# A Minibinder Against an EthD Domain-Containing Protein from Chloroflexota

The surface that the binder covers on this EthD domain-containing protein from Chloroflexota consists of an exposed β-strand, the loop leading into it and parts of the neighbouring helices. It is rich in lysine and arginine. The binder, 63 residues long, meets it with one strand and two helices.

Target sequence: MVKLVSIFSLKPGVDPDEVYKVWREKHTSWVKDKMLPKAKRYTINRLIHKYPLAGGTTAQFDIFGYEMIWFDNLESALRTAERLQSAQPEEFLVKFIKTCKMVIVEGENIKL

Starting binder sequence: STETYLWPEPGLTPEENKALRRRVAQEAFARIQAKYEAGQLTDAQFQDYLEDYQEVMEELDNQ

In silico complex, binder last:
């Protein structure tokens, strides 16, 4: 099980509430066209609190939110990432997003 | 966080989830076919999506 993670920062001057609404209502449909039928789960996540690093040092933390897409295997995640990278820029990305960084991660569920 | 897609859905039987994934795959590929017919995808891009669709449908047929 692997996750494709896209991490967003915002252009200056945009309204974060408007960004989140368009993300939920428009951008998710654009992503679904590229991730289906292989993907098993898709979430969008807006950051609501940021904490300094241990020891009192505040790291620069210019992240608005991130999305995660779950796949059974790396090949499916890589094909989806290629589709996302090779597509013409979506209006949401052009209008609101300063940076989008995309990574693939391995995940384990840790029982408490 | 907001969950915008999940499969398998909790509360559905294995057969209901199989039917759901088949329907989702068919609807997704229909949108891809429409884009291809509209000239929005290259032949290579379309074949890439077609391979994913065929793999999922074959997987579901073998469950």
């Amino acid at each position: 099980m692997v996750k494709l993670v896209s991490i967003f920062s915002l252009k200056p001057g945009v309204d974060p509430d408007e960004v989140y609404k368009v993300w939920r209502e428009k951008h998710t449909s654009w992503v679904k066209d590229k991730m289906l039928p292989k993907a098993k789960r898709y979430t969008i996540n807006r950051l609501i609190h940021k904490y300094p690093l241990a020891g009192g040092t505040t790291a620069q933390f210019d992240i608005f939110g991130y999305e995660m897409i779950w796949f059974d295997n790396l090949e499916s995640a890589l094909r989806t990432a290629e589709r996302l990278q090779s597509a013409q820029p979506e209006e949401f990305l052009v209008k609101f997003i300063k940076t989008c960084k995309m990574v693939i991660v391995e995940g384990e569920n840790i029982k408490l | 966080s907001t969950e915008t897609y999940l499969w398998p859905e909790p509360g559905l039987t294995p057969e209901e989830n199989k039917a759901l994934r088949r329907r989702v795959a068919q609807e997704a590929f229909a949108r891809i076919q429409a884009k291809y017919e509209a000239g929005q995808l290259t032949d290579a891009q379309f074949q890439d999506y077609l391979e994913d669709y065929q793999e999922v449908m074959e997987e579901l047929d073998n469950q």

Binder residues 2 to 7 pair with the target strand running from Lys40 to Ile44. The binder's first helix lies over target Asp33, Leu36 and Pro37, and its second faces target Lys38, Arg79 and Arg83. All structures and effects on binding described here come from computational prediction, not from measurement. Each mutant is built on, and compared with, the current lead, which is initially the starting design.

## The paired strand and the first helix

W7E replaces a binder tryptophan that rests against target Lys40 and hydrogen-bonds to it through the backbone. The mutant is predicted to bind worse. Glu7 keeps both contacts but forms no salt bridge with the lysine. Further along the strand, binder Thr4 loses hydrogen bonds to target Lys32 and Tyr42, and binder Tyr5 leaves target Met35. The broad indole ring may help to seat the whole strand.

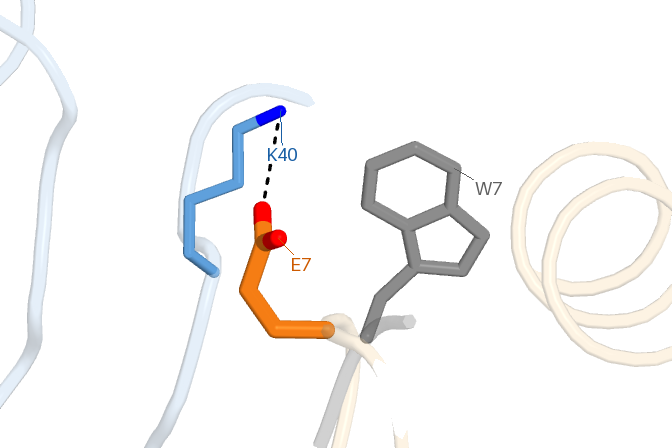
The W7E site beside target Lys40, with the old side chain in gray, the new one in orange and the target in blue. Dashes in these pictures mark polar contacts in a single prediction; the discussion ignores those that don't recur across predictions.

In the first helix, A28L enlarges an alanine that touches target Leu36. Predicted binding is sharply reduced. Leu28 still meets Leu36, but binder Tyr5 loses that partner and shifts toward target Ala39, Arg41 and Tyr42. The added nonpolar bulk probably disturbs the fit around Leu36 and offers little in return.

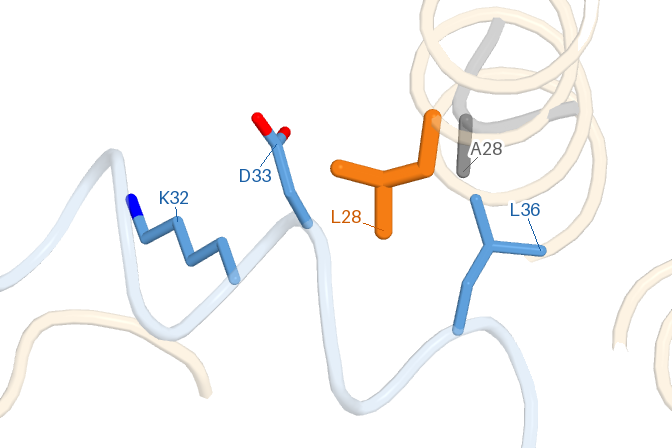
A28L with target Lys32, Asp33 and Leu36.

S1N alters the binder's N-terminal serine, which lies against target Asn45. This mutation is predicted to be very damaging. Asn1 keeps the contact, while binder Tyr5 and Val24 both lose target Leu36. The local contacts do not explain why so modest a change has such distant effects.

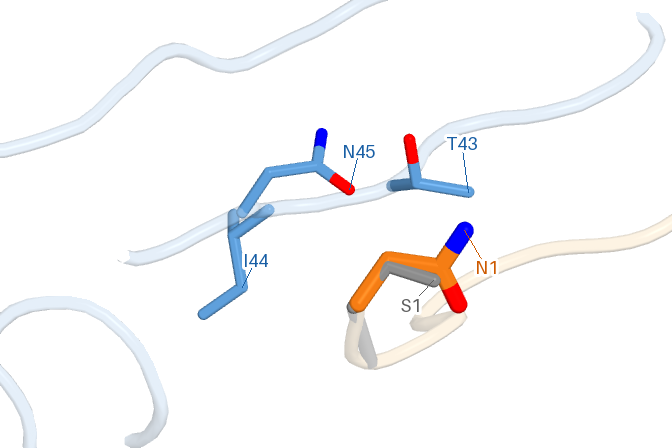
S1N with target Thr43, Ile44 and Asn45.

## The second helix at target Lys34 and Arg83

Binder Tyr49 leans on target Lys34 and Arg83, and Y49D exchanges it for a short, acidic residue. The mutant is predicted to bind far more weakly. It yields no reliable model of the complex, so its contacts cannot be read. Aspartate might seem suited to two basic neighbours, but it may lack the reach to fill the space between the proteins.

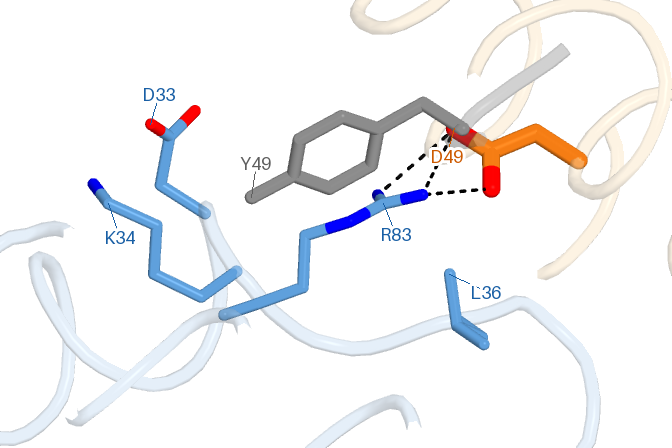
Y49D with target Asp33, Lys34, Leu36 and Arg83.

Y49I puts a branched hydrocarbon in place of the same ring against target Lys34 and Arg83. It is predicted to be highly harmful. The binder's placement is again too uncertain to interpret, although the outcome suggests that hydrophobicity alone cannot stand in for tyrosine.

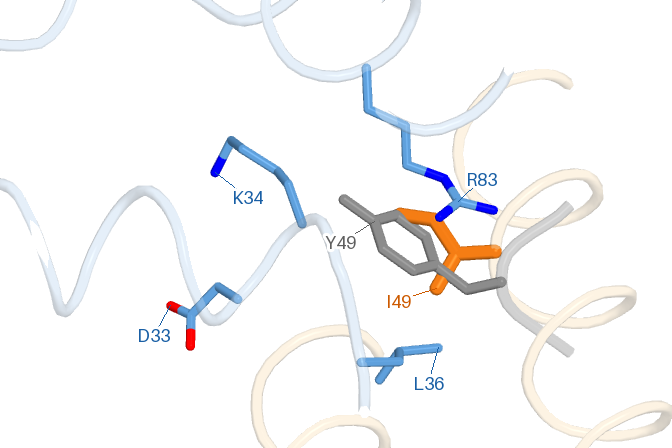
Y49I with target Asp33, Lys34, Leu36 and Arg83.

One helical turn earlier, Q45Y replaces a binder glutamine that only grazes target Ser86. Predicted binding is reduced. Tyr45 settles against target Arg83, while binder Tyr49 moves from Lys34 to Leu36 and Pro37, hydrogen-bonding to the Leu36 backbone. Binder Ala25 loses Pro37. The new ring appears to rearrange its neighbours at a cost that outweighs the added contacts.

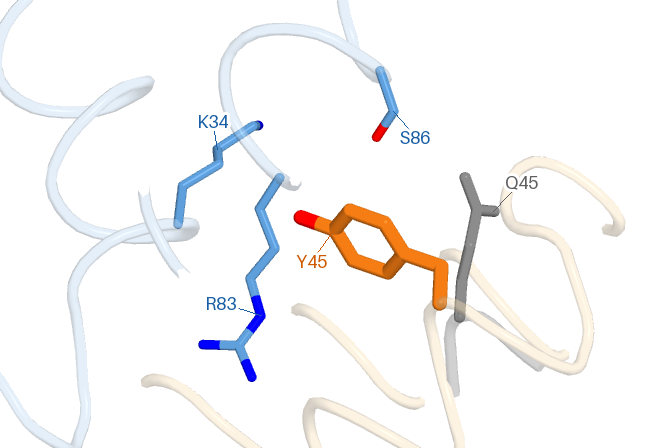
Q45Y with target Lys34, Arg83 and Ser86.

Y49N substitutes a small, neutral amide for the binder tyrosine that spans target Lys34 and Arg83. This mutant is predicted to bind much worse. Asn49 makes only a glancing contact with Arg83 and none with Lys34. Since acidic, nonpolar and neutral polar replacements all fare badly, their common shortness is the likeliest cause.

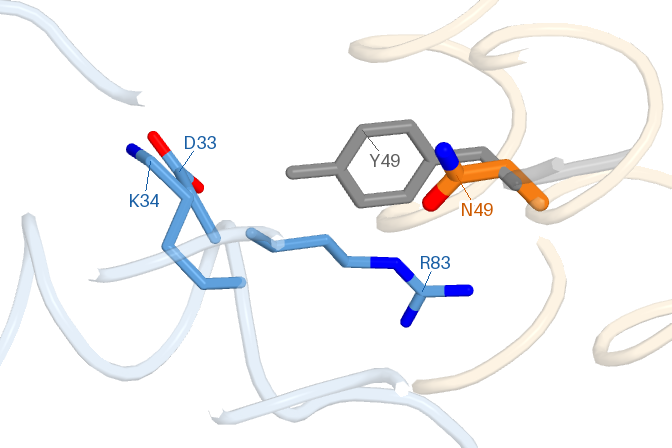
Y49N with target Asp33, Lys34 and Arg83.

## Around target Leu36 and the arginine pair

A28Q places a longer, polar side chain where binder Ala28 meets target Leu36. The mutation is predicted to be tolerated, with no clear gain, and is not carried forward. Gln28 retains the Leu36 contact and hydrogen-bonds to the backbone of target Asp33 and Leu36. Binder Asp52 and Glu55 gain salt bridges to target Lys38 and Arg79, respectively, while binder Asp48 loses a backbone hydrogen bond to Arg83. Unlike leucine, glutamine may offset its bulk by bonding to the target's main chain.

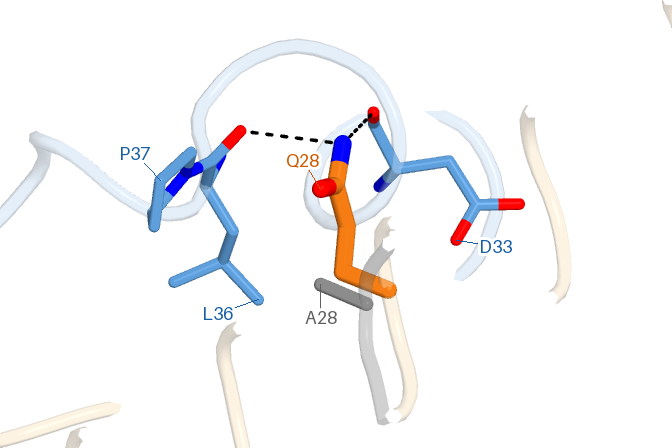
A28Q with target Asp33, Leu36 and Pro37.

Binder Asp48 forms salt bridges with target Arg79 and Arg83 and also hydrogen-bonds to both through its backbone. D48A trims it to a methyl group, and the mutant is predicted to bind more weakly. The backbone bonds survive, but both salt bridges disappear. The likely cost is that the side chain now offers the arginines no polar partner.

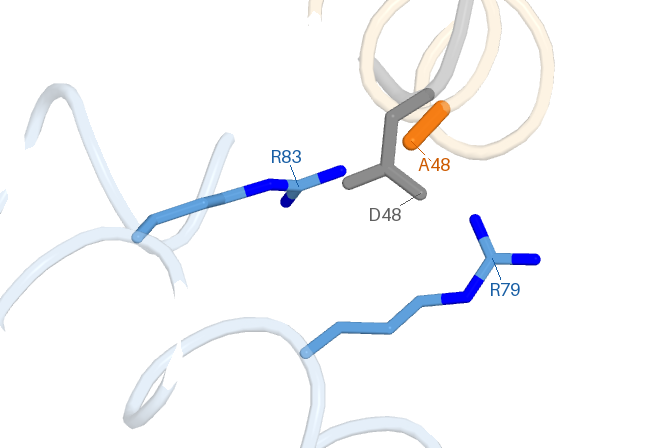
D48A with target Arg79 and Arg83.

Y5R changes a binder tyrosine that nestles among target Met35, Leu36 and Lys40 and pairs with the backbone of Tyr42. The substitution is predicted to be harmful. Arg5 merely brushes Lys40, Arg41 and Tyr42, and binder Thr4 loses its backbone hydrogen bond to target Lys32. A flexible cation is probably a poor match for a partly nonpolar site bordered by basic residues.

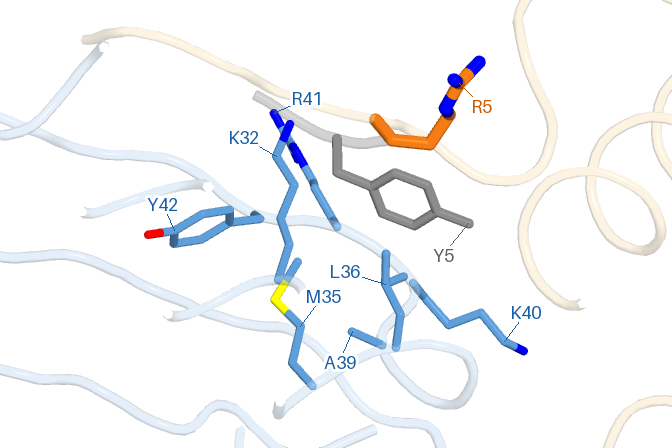
Y5R with target Lys32, Met35, Leu36, Ala39, Lys40, Arg41 and Tyr42.

A28V adds two methyl groups to the binder alanine beside target Leu36. Predicted binding is reduced, though less severely than with leucine. Val28 touches both Asp33 and Leu36, but binder Val24 loses Leu36, and binder Tyr5 slides from Met35 and Leu36 toward Ala39 and Arg41. Both nonpolar enlargements thus displace Tyr5, which suggests crowding without the compensating hydrogen bonds of glutamine.

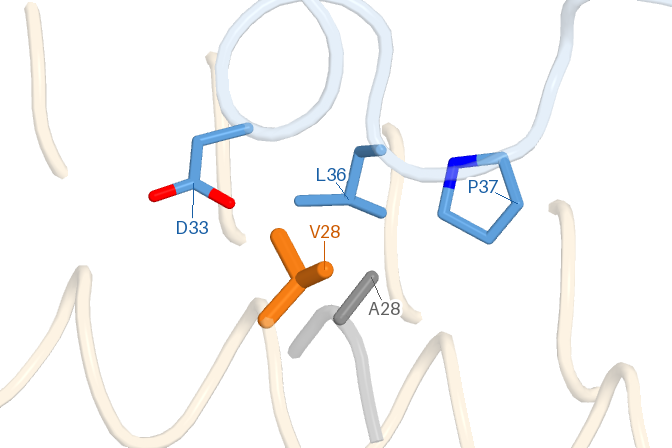
A28V with target Asp33, Leu36 and Pro37.

D48S swaps the binder carboxylate that bridges target Arg79 and Arg83 for a hydroxyl. The mutant is predicted to bind better and becomes the current lead. Ser48 gives up the salt bridges and the backbone bond to Arg79, but hydrogen-bonds to Arg83 through both backbone and side chain. Set beside alanine, this suggests that the position needs a hydrogen-bonding group more than a charge, perhaps because binder Glu51 and Asp52 already serve the arginines. The contacts alone do not show why serine surpasses aspartate.

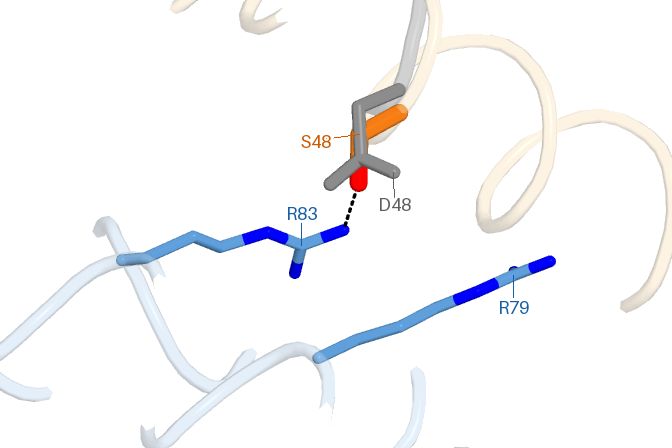
D48S with target Arg79 and Arg83.

## Target Lys40 and the face of the second helix

On the lead carrying D48S, W7D shortens the binder residue that lies along target Lys40 and pairs with its backbone. It is predicted to be damaging. Asp7 loses that pairing and scarcely reaches the lysine. Despite a few new contacts elsewhere, the strand loosens: binder Glu3 no longer lies against target Arg41, and binder Thr4 loses Thr28 and Lys32. As with glutamate, an opposite charge seems a poor substitute for the ring's surface.

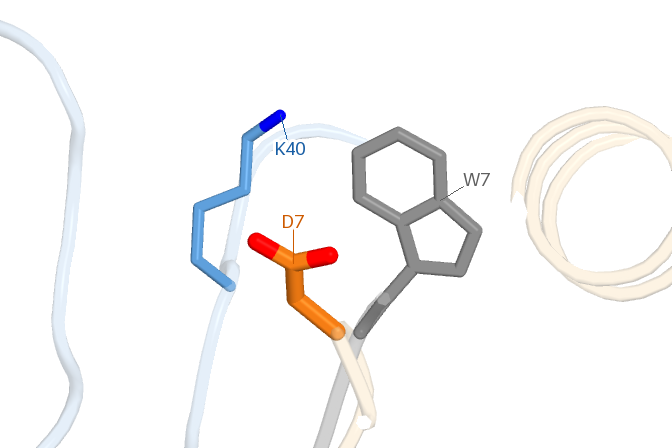
W7D with target Lys40.

Y49V introduces a small, branched residue where the binder tyrosine contacts target Lys34 and Arg83. Predicted binding falls steeply. Val49 touches only Arg83, binder Tyr5 and Val24 lose target Leu36, and the salt bridge from binder Lys35 to target Asp33 breaks. A short side chain here apparently lets the binder shift across the wider interface.

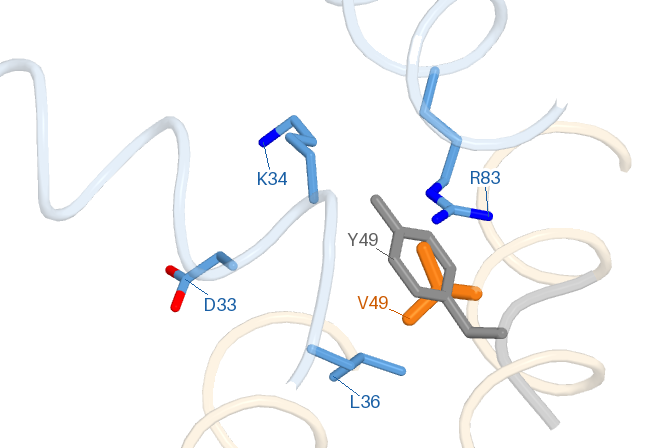
Y49V with target Asp33, Lys34, Leu36 and Arg83.

Y49R sets a long, positively charged side chain in the tyrosine's place against target Lys34 and Arg83. The mutation is predicted to be advantageous, making D48S+Y49R the current lead. Arg49 stays against Arg83 despite their like charges, and it donates hydrogen bonds to the backbone of target Asp33 and Leu36. Arginine plausibly supplies the reach that the four shorter replacements lack, with a tip suited to exposed carbonyl oxygens. It is tested only alongside Ser48, so its benefit may depend on that neighbour.

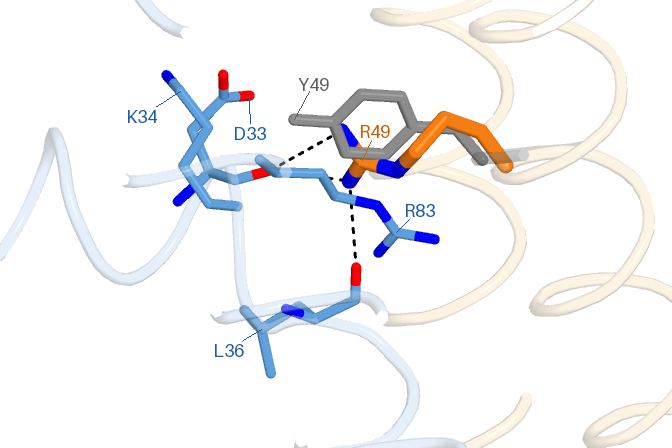
Y49R with target Asp33, Lys34, Leu36 and Arg83.

E59K reverses the charge of a binder glutamate that sits near the similarly charged target Asp72. The mutant is predicted to bind much more weakly. Lys59 makes no salt bridge and hardly meets Asp72, while binder Ser48 gains hydrogen bonds to target Arg79. These contacts do not account for the loss, although extra positive charge may be unwelcome near so basic a surface.

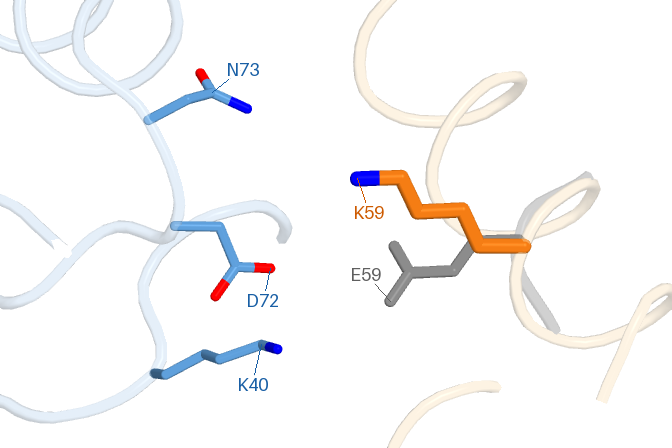
E59K with target Lys40, Asp72 and Asn73.

## What the target asks of a binder

The best design overall is D48S+Y49R. It is predicted to bind far more tightly than the starting design, and its interface is modelled with confidence.

Final binder sequence: STETYLWPEPGLTPEENKALRRRVAQEAFARIQAKYEAGQLTDAQFQSRLEDYQEVMEELDNQ

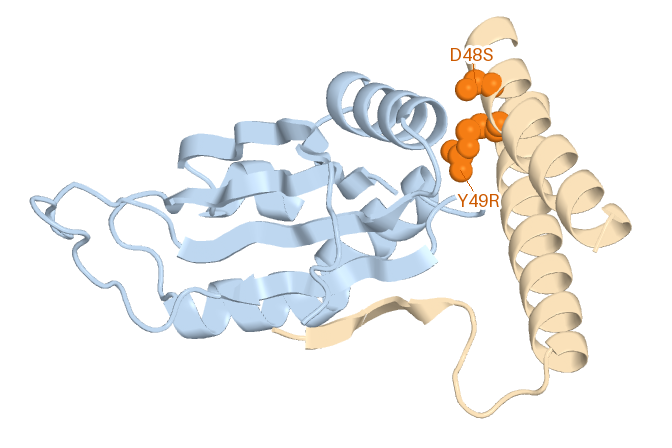
The final complex, with the target in pale blue, the binder in pale orange and the side chains changed by D48S+Y49R as orange spheres.

The predictions favor a binder strand whose residues 2, 4, 5 and 7 pair with the target's exposed strand, keeping aromatic rings at position 5 against target Met35 and Leu36 and at position 7 against Lys40. In the first helix, binder Val24 and Ala25 cover target Leu36 and Pro37, while position 28 suits alanine or a glutamine able to bond to the target backbone. In the second helix, the predictions favor a small hydrogen-bonding residue at 48, preferably serine, and a long side chain at 49, preferably arginine. Binder Glu51, Asp52 and Glu55, which are not varied here, supply salt bridges to target Lys38, Arg79 and Arg83.

The predictions argue against shorter side chains at binder position 49, nonpolar bulk at 28, alanine at 48, tyrosine at 45, arginine at 5 and asparagine at 1. They also discourage choosing residues by charge alone: acids at 7 and 49 and lysine at 59 all face an opposite charge, yet all reduce predicted binding.